The target is the Activator of Hsp90 ATPase homologue 1/2-like C-terminal domain-containing protein, or a domain of it.

Target sequence: MANQLTVNNSIEINAPASKVWDALTNPEKTKIYMFGCEALSNWEIGSELLWQANYEGQDLVFVKGHILNIEPNKKLIYSTFDPNSTIADIPENYLNVTYELADNNGKTILNVSQGDYATVADGQRRYCEALNNGEGWNPILVEIKKLVEEN

Starting binder, a 71-residue minibinder: PNLPKSPEGQKAVAAIRAAKTPEEARQAAEDAYDELLEEHRRKGSKGFSFQFILLFKTLAVFAVREVEARN

Predicted complex (target, then binder):
């Protein structure tokens, strides 16, 4: 895993892991912080995961991939690919997103990792875009924290 | 917020749909993307987050495909 290009962020959420997990896997919750996109999956290893939103009455898939590992309330790894890109739709061009939930004195630490941009087509440009002016996933994580703590 | 309903998203899609040729539609999509990316840099992370811009790019591809189907 040396010389990886990954985006990594974490946030402390004042809630049990089960509430954080619900926000990560419940499409009614995901659309609140993911720009209208619902995460749709059977939530089993090998099942498809689609990130899609409704636009002018049509469901548009913005990201597709598969569940690579799932440990409820603890860990989720899924692959991602933009089906509308000109990049070849082959396994080597998929990036992984990892969610890890850890207990911290009754609160939850949510860790997110996305990569490895070193192994995919156009990876350097995609990595620079994903760094998001140095913020990475933090704007999304802040919205997840607000959603979970306010409900 | 919801990009498909935003003024920026609607303006970009309308410009792409108004193109007379697929090449003009692709150019309109590139122009709109470049404008939003530059605005994101100026406003930092609180303006148009990069994830927001990626969702816009996907909508633009959909709109360009619509023009291609007409021609």
């Amino acid at each position: 895993m040396a010389n990886q290009l990954t985006v990594n962020n974490s946030i402390e959420i004042n809630a049990p892991a089960s509430k954080v997990w619900d926000a990560l896997t419940n499409p009614e919750k995901t659309k609140i912080y993911m720009f209208g996109c619902e995460a749709l999956s059977n939530w089993e290893i090998g099942s498809e995961l689609l990130w899609q939103a409704n636009y002018e009455g049509q469901d548009l898939v913005f990201v597709k991939g598969h569940i690579l590992n799932i440990e409820p309330n603890k860990k989720l790894i899924y692959s991602t690919f933009d089906p509308n890109s000109t990049i070849a739709d082959i396994p080597e061009n998929y990036l992984n997103v990892t969610y890890e939930l850890a207990d911290n004195n009754g609160k939850t630490i949510l860790n997110v990792s996305q990569g490895d941009y070193a192994t995919v087509a156009d990876g350097q440009r995609r990595y620079c875009e994903a760094l998001n002016n140095g913020e990475g996933w933090n704007p999304i994580l802040v919205e997840i924290k607000k959603l979970v703590e306010e409900n | 917020p919801n990009l498909p309903k935003s003024p920026e998203g609607q303006k970009a899609v309308a410009a792409i749909r108004a193109a007379k040729t697929p090449e003009e539609a692709r150019q309109a999509a590139e122009d709109a993307y470049d404008e939003l990316l530059e605005e994101h840099r100026r406003k930092g992370s609180k303006g148009f987050s990069f994830q927001f811009i990626l969702l816009f790019k996907t909508l633009a591809v959909f709109a360009v495909r619509e023009v291609e189907a007409r021609n």

Every structure and every effect on binding described here was calculated by a model, and none was measured in a laboratory.

The first step joined two changes, R17W + L55I. On the binder, R17 sits in the first helix, where it formed a salt bridge with the target's E56. L55 sits in the third helix and lay against the target's F35, C37 and F62. Computed binding went down, so the starting design stayed the running best. The variant could not be placed reliably, so its new contacts are unknown. One likely factor is charge: tryptophan is neutral and cannot replace arginine's salt bridge. L55I kept an oily side chain, and its share of the result is unclear.

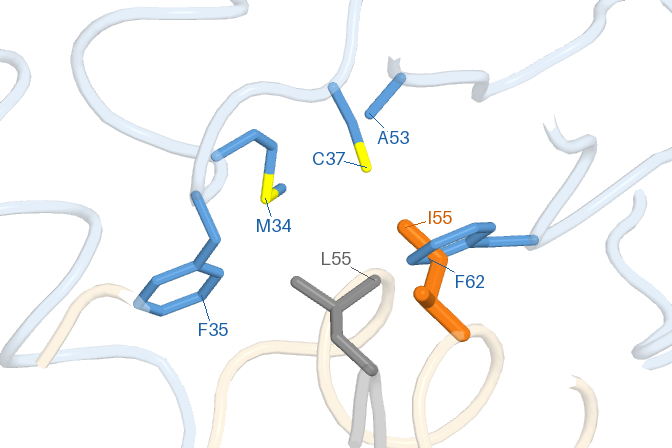
L55I, with the old side chain in gray, the new one in orange and target residues, including F35, C37 and F62, in blue; the variant is laid onto the earlier design's pose. In every panel, a dashed line is a polar contact in that particular model; only those that persist from model to model count as bonds in the text.

Next came T58E + L59M, neighbors in the binder's third helix. T58 touched the target's F62 and N84, while L59 rested against the target's Y55. This pair was computed to be unfavorable, and neither change was kept. Again the model gave no dependable placement. Glutamate would bring a negative charge to a spot beside the oily ring of the target's F62, which probably did not help, though L59M may have contributed too.

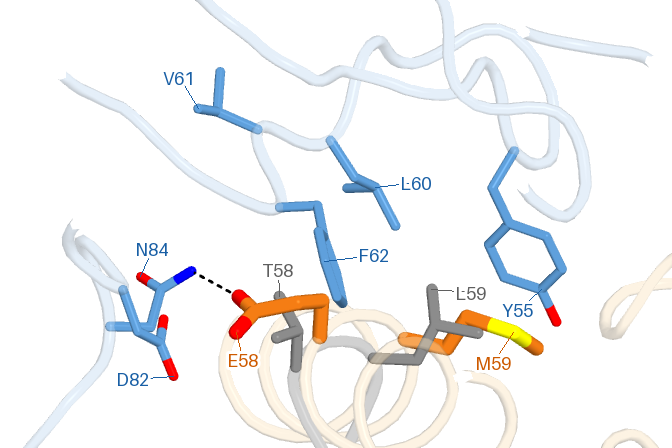
T58E and L59M, near the target's Y55, F62 and N84.

The following step worked on the binder's N-terminal loop with P1M + P4F. P1 made only slight contact with the target's F35, and P4 lay against the target's Y55. Computed binding went up by a large margin, and both changes were carried forward. M1 still only grazed F35, but F4 now reached the target's A53, Y55 and F62. Elsewhere on the binder, T58 gained a hydrogen bond to the target's D82, F62 came to rest against the target's own F62, and Q51 lost its contact with F35. The larger aromatic side chain at position 4 probably buries more oily surface, although the two changes were never tested apart.

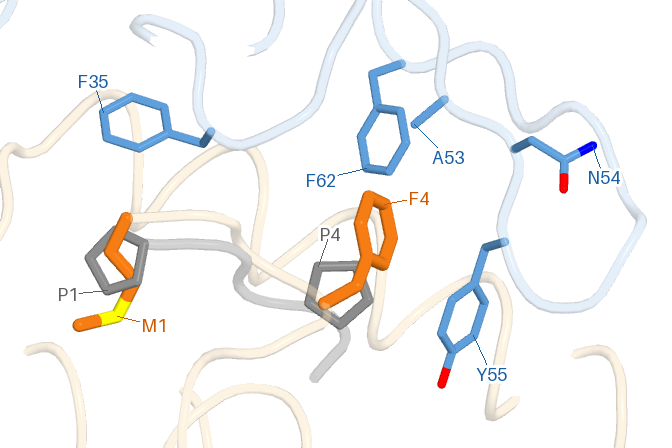
P1M and P4F, near the target's F35, A53, Y55 and F62.

With F4 in place, N2F + L59Y was tried. N2, in the same loop, had slight contact with the target's F35 and G36, and L59 still sat against Y55. Computed binding went down sharply, and the running best was unchanged. No trustworthy placement came out, so the contacts cannot say which change mattered. Tyrosine is bulkier than leucine and carries a polar hydroxyl, so it may fit poorly where leucine had met Y55.

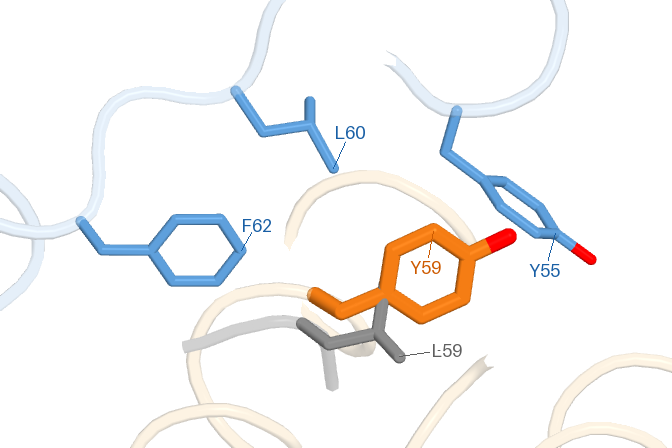
L59Y, near the target's Y55, L60 and F62.

Q51S + L59E followed, both in the third helix. Q51's side chain held a hydrogen bond to the backbone of the target's G136 and lay against the target's I140; L59 again touched Y55. The pair was computed to be strongly unfavorable and was dropped. The variant's position was too uncertain to read. Serine is much shorter than glutamine and would cover less of I140, while glutamate puts a charge where an oily side chain had been. Either could be to blame.

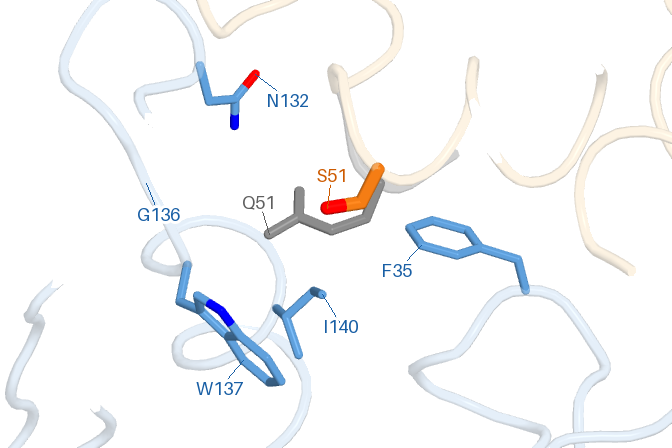
Q51S, near the target's F35, G136 and I140, with the variant laid onto the earlier design's pose.

The next pair was G9A + T58N. G9, in the first helix, had no lasting contact with the target. T58 touched the target's F62 and N84 and hydrogen-bonded to D82. Computed binding went up, and both changes joined the running best. A9 still made no lasting contact. N58 kept everything T58 had and added a hydrogen bond to N84. Asparagine's amide offers more hydrogen-bonding capacity than threonine's hydroxyl, which suits the polar D82 and N84, but part of the gain could belong to G9A.

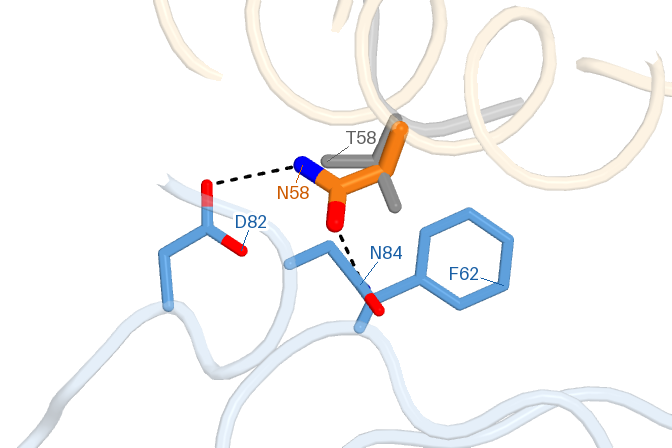
T58N, near the target's F62, D82 and N84.

Then came F48W + L55Q. F48, in the loop before the third helix, had only slight contact with the target's N132, and L55 covered F35, C37 and F62. Computed binding went down by a large amount, so neither change was retained. W48 had no lasting contact, and Q55 kept F62 but gave up F35 and C37. Glutamine is polar, a probable handicap against that oily group, though F48W may share the blame.

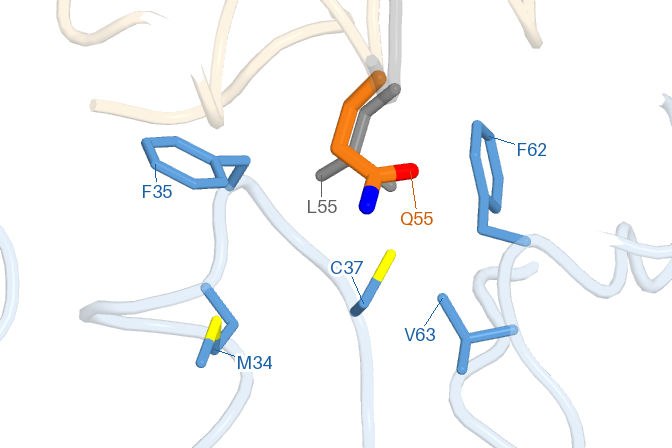
L55Q, near the target's F35, C37 and F62.

The same oily region was tested again with F52L + L55F. In the running best, F52 lay against the target's F35, and L55 against F35, C37 and F62. Computed binding stayed about level, and the running best was kept. L52 still covered F35, while F55 held all of L55's contacts and added the target's M34 and V63. Both new side chains are oily, which may be why the swap was tolerated; the extra contacts brought no visible benefit.

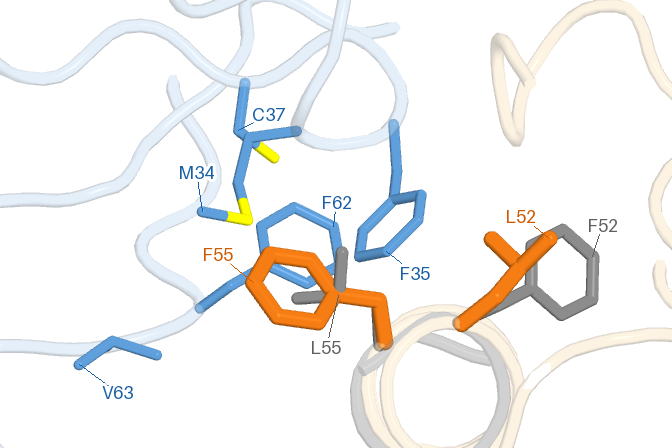
F52L and L55F, near the target's M34, F35, C37, F62 and V63.

H40Y + Q51P came next. H40, in the second helix, hydrogen-bonded to the target's N133, and Q51 now rested against the target's M34 and I140. This pair left computed binding essentially where it was, and it was not carried forward. Y40 still hydrogen-bonded to N133, both to its side chain and to its backbone, and also lay against it. P51 touched F35 and I140. Since each position kept a similar kind of contact, polar at 40 and oily at 51, a flat result is reasonable.

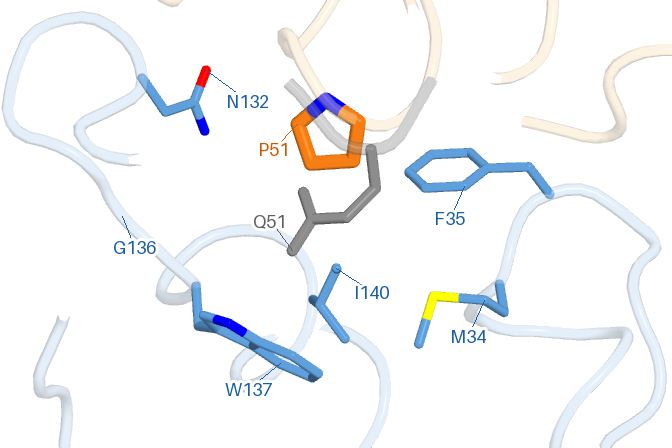
Q51P, near the target's M34, F35 and I140.

The loop and the third helix were then changed together with F4M + L59S. F4 covered the target's A53, Y55 and F62, and L59 also touched Y55. Computed binding went down heavily, and both changes were set aside. The model did not settle on a believable arrangement. Methionine is oily but lacks an aromatic ring, and serine is small and polar, so both would probably cover Y55 less well. The pair does not show which cost more.

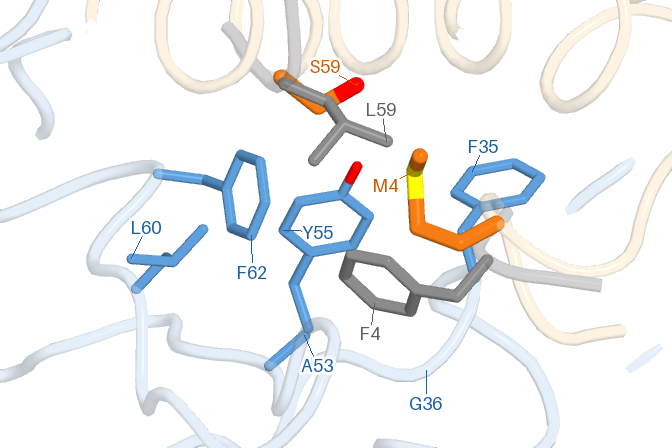
F4M and L59S, near the target's A53, Y55 and F62.

In S45T + R65Y, the first residue lies in the loop after the second helix and touched the target's E135. The second, near the end of the third helix, hydrogen-bonded to the target's N84 and lay against it. There was no real shift in computed binding, and the running best stood. T45 kept E135 and added P139. Y65 kept the hydrogen bond to N84 but not the broader contact, while the binder's V61 moved against N84. The surviving hydrogen bond may be why R65Y was tolerated here.

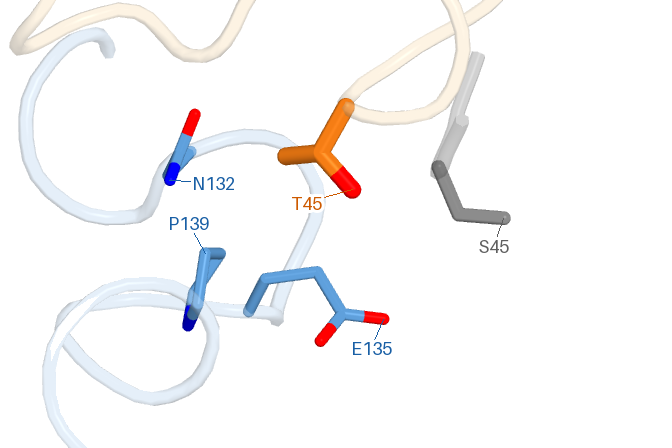
S45T, near the target's E135 and P139, with the old binder laid onto the new pose.

F4Y + H40L was the next pair. F4 still covered A53, Y55 and F62 of the target, and H40 hydrogen-bonded to N133. The combination was computed to be unfavorable and was not kept. Y4 formed a hydrogen bond to the backbone of the target's N54 but touched only Y55 of the three earlier neighbors. L40 had no lasting contact, and N58 lost its hydrogen bond to N84. Leucine's side chain cannot hydrogen-bond, so the lost link at position 40 is one plausible cause, alongside the reduced oily contact at position 4.

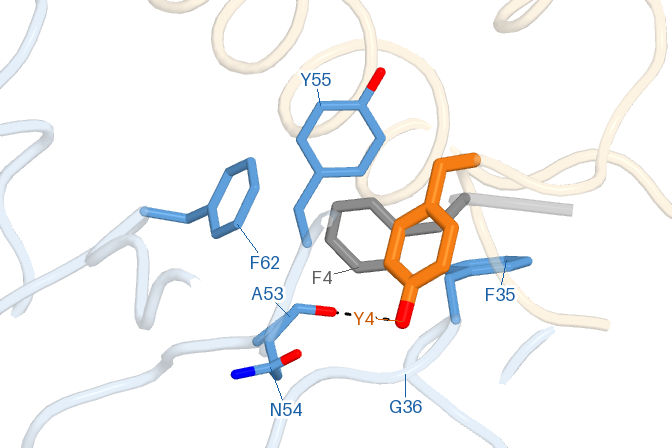
F4Y, near the target's A53, N54, Y55 and F62.

Next was L3F + G44L. L3, in the N-terminal loop, shared a backbone-to-backbone hydrogen bond with the target's F35 and rested against F35 and F62. G44, in the loop after the second helix, used its backbone to hydrogen-bond to the target's N133. Computed binding went down greatly, and the running best remained. F3 kept the backbone bond but lost the side-chain contacts, and L44 lost its link to N133. The binder's F62 also came away from the target's F62 and N84. A few contacts appeared elsewhere, including F4 against the target's C37. The larger side chains at 3 and 44 may simply have fitted badly.

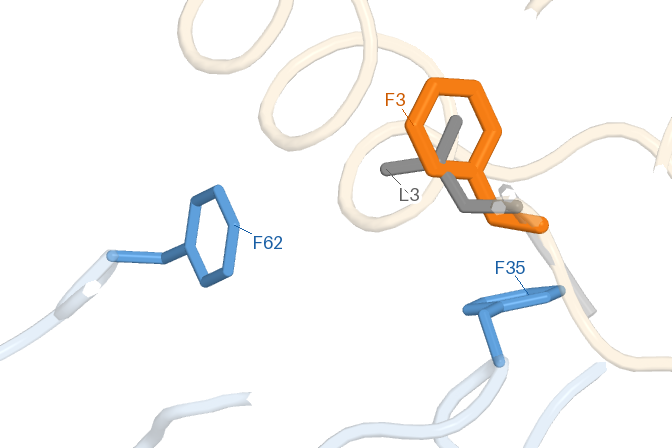
L3F, near the target's F35 and F62.

H40N + K57R revisited the second helix and added a change in the third. H40 hydrogen-bonded to the target's N133, while K57 had no lasting contact. Computed binding went up, and both changes were carried forward. N40 now hydrogen-bonded to the target's N132 instead, and the backbone of F48 gained a hydrogen bond to the same residue. R57 came close to the target's R125, a pairing of like charges that should not help by itself. The new polar links at N132 are the likelier source of the gain, though the two changes were not separated.

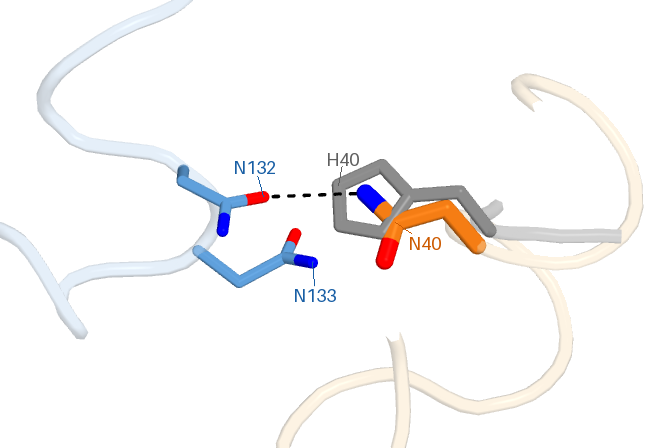
H40N, near the target's N132 and N133.

From this updated design, F48Y + F52I was tried. F48 offered its backbone to the target's N132, and F52 lay against F35. The result was a large drop in computed binding, and neither change was adopted. Yet Y48 kept the backbone hydrogen bond and I52 still touched F35. The only listed loss was L3's contact with the target's F62, so the contacts do not account for a fall of this size.

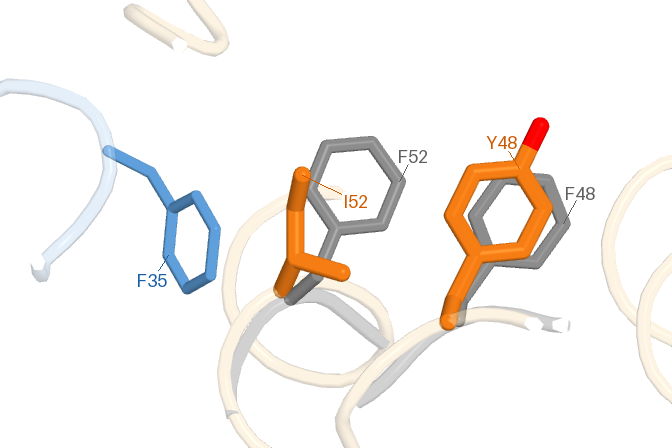
F52I and F48Y, near the target's F35.

L3V + F52D followed. L3 had its backbone bond to F35 and its side chain against the target's F62; F52 covered F35. Computed binding went down severely, and the running best was retained. V3 had no lasting contact at all, and D52 only skimmed F35. N40 and the backbone of F48 both lost N132, and S49 lost the target's P139, while Q51 gained F35. A negatively charged aspartate is a poor match for the oily ring of F35, a probable part of the cause, with the shorter valine another.

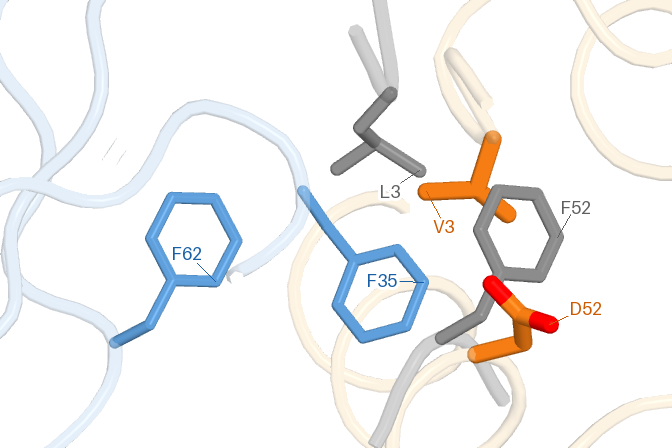
L3V and F52D, near the target's F35 and F62.

The next pair was L3I + N40P. L3 had the same two links, to F35 and F62, and N40 hydrogen-bonded to N132. Computed binding went down, and these changes were left out. I3 kept the backbone bond but not the contact with F62, and P40 had no lasting contact. The binder's K46 gained a salt bridge with the target's E135, and F50 shifted from N132 to Q114. Proline's side chain cannot hydrogen-bond, which probably explains the missing link to N132.

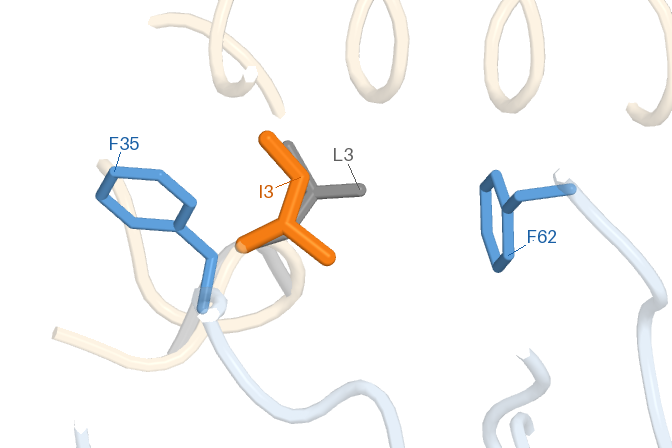
L3I, near the target's F35 and F62.

F4K + R65Y returned to two familiar positions. F4 covered the target's A53, Y55 and F62, and R65 hydrogen-bonded to N84 and lay against it. The pair was computed to be strongly unfavorable and was rejected. Its placement was too unsure to interpret. R65Y had made little difference beside S45T in an earlier background, so suspicion falls on F4K: lysine's positive charge suits an oily patch poorly.

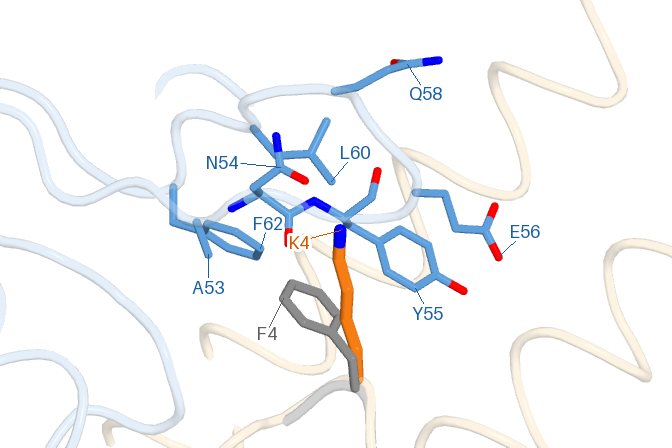
F4K, near the target's A53, Y55 and F62, with the variant laid onto the earlier design's pose.

The last step was Q51R + R65L. Q51 rested against the target's M34 and I140, and R65 held N84 as before. Computed binding went down by a wide margin, so the running best stood. R51 actually touched more of the target, reaching F35, W137 and I140 and hydrogen-bonding to Q114. L65 had no lasting contact, and N40 and F48 lost their hydrogen bonds to N132. Leucine cannot replace arginine's hydrogen bond to N84, which may be part of the reason, but R51's added contacts clearly did not rescue the pair.

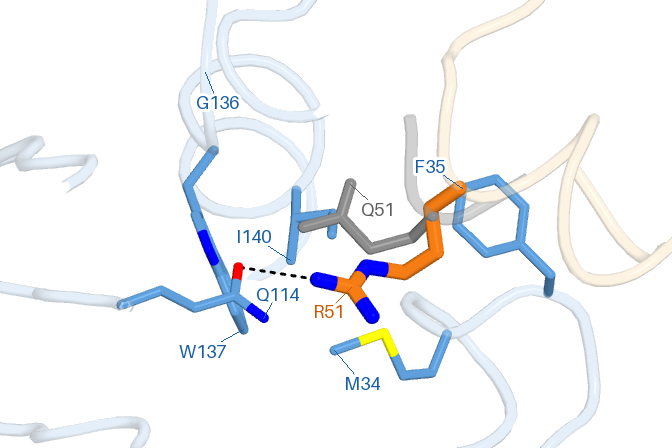
Q51R, near the target's M34, F35, Q114, W137 and I140.

The overall best is therefore the design reached with H40N + K57R. It carries P1M, P4F, G9A, H40N, K57R and T58N, and its computed binding is far more favorable than that of the starting design.

Final binder: MNLFKSPEAQKAVAAIRAAKTPEEARQAAEDAYDELLEENRRKGSKGFSFQFILLFRNLAVFAVREVEARN

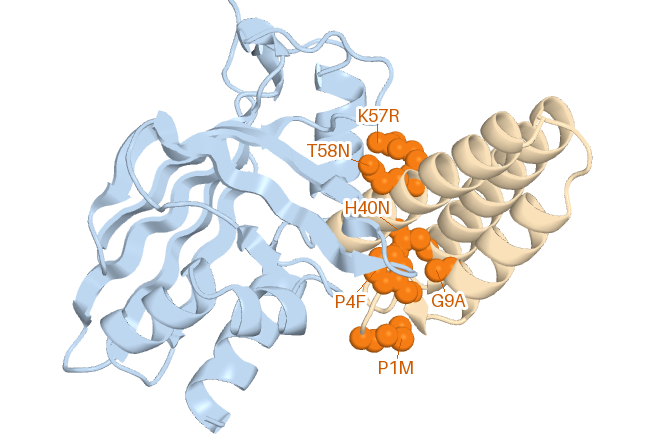
The whole final complex, with the target in pale blue, the binder in pale orange and the side chains that differ from the start as orange spheres.

Taken together, the predictions favor a binder that covers the target's oily surface around F35, C37, Y55 and F62 and places polar groups at its edges. Position 4 favors phenylalanine, against A53, Y55 and F62: methionine, tyrosine and lysine all came in pairs that lowered computed binding. Position 3 favors leucine, since phenylalanine, valine and isoleucine each lost its contact with F62. Position 59 favors leucine beside Y55; methionine, tyrosine, glutamate and serine all appeared in losing pairs. Position 55 wants an oily side chain, with leucine or phenylalanine doing about equally well, while the pairs with isoleucine and glutamine did worse. Position 52 accepted leucine in place of phenylalanine, but the pairs with isoleucine and aspartate fell sharply.

Around this core, the predictions favor asparagine at 58, facing D82 and N84, and a hydrogen-bonding side chain at 40, facing N132 or N133. Asparagine was in the winning pair there, tyrosine held level, and leucine and proline were in losing ones. Position 65 seems to want a side chain that can hydrogen-bond to N84, and R17 is best left to pair with E56. Position 51 is less clear: proline was tolerated, but the pairs with serine and arginine did badly.

What to avoid, on this evidence, is charge or small polar groups against the oily patch, extra bulk at position 3, and the loss of polar links to N84 and N132. Because every step changed two residues at once, these lessons are strongest where several different pairs agree, and the binding itself remains to be tested.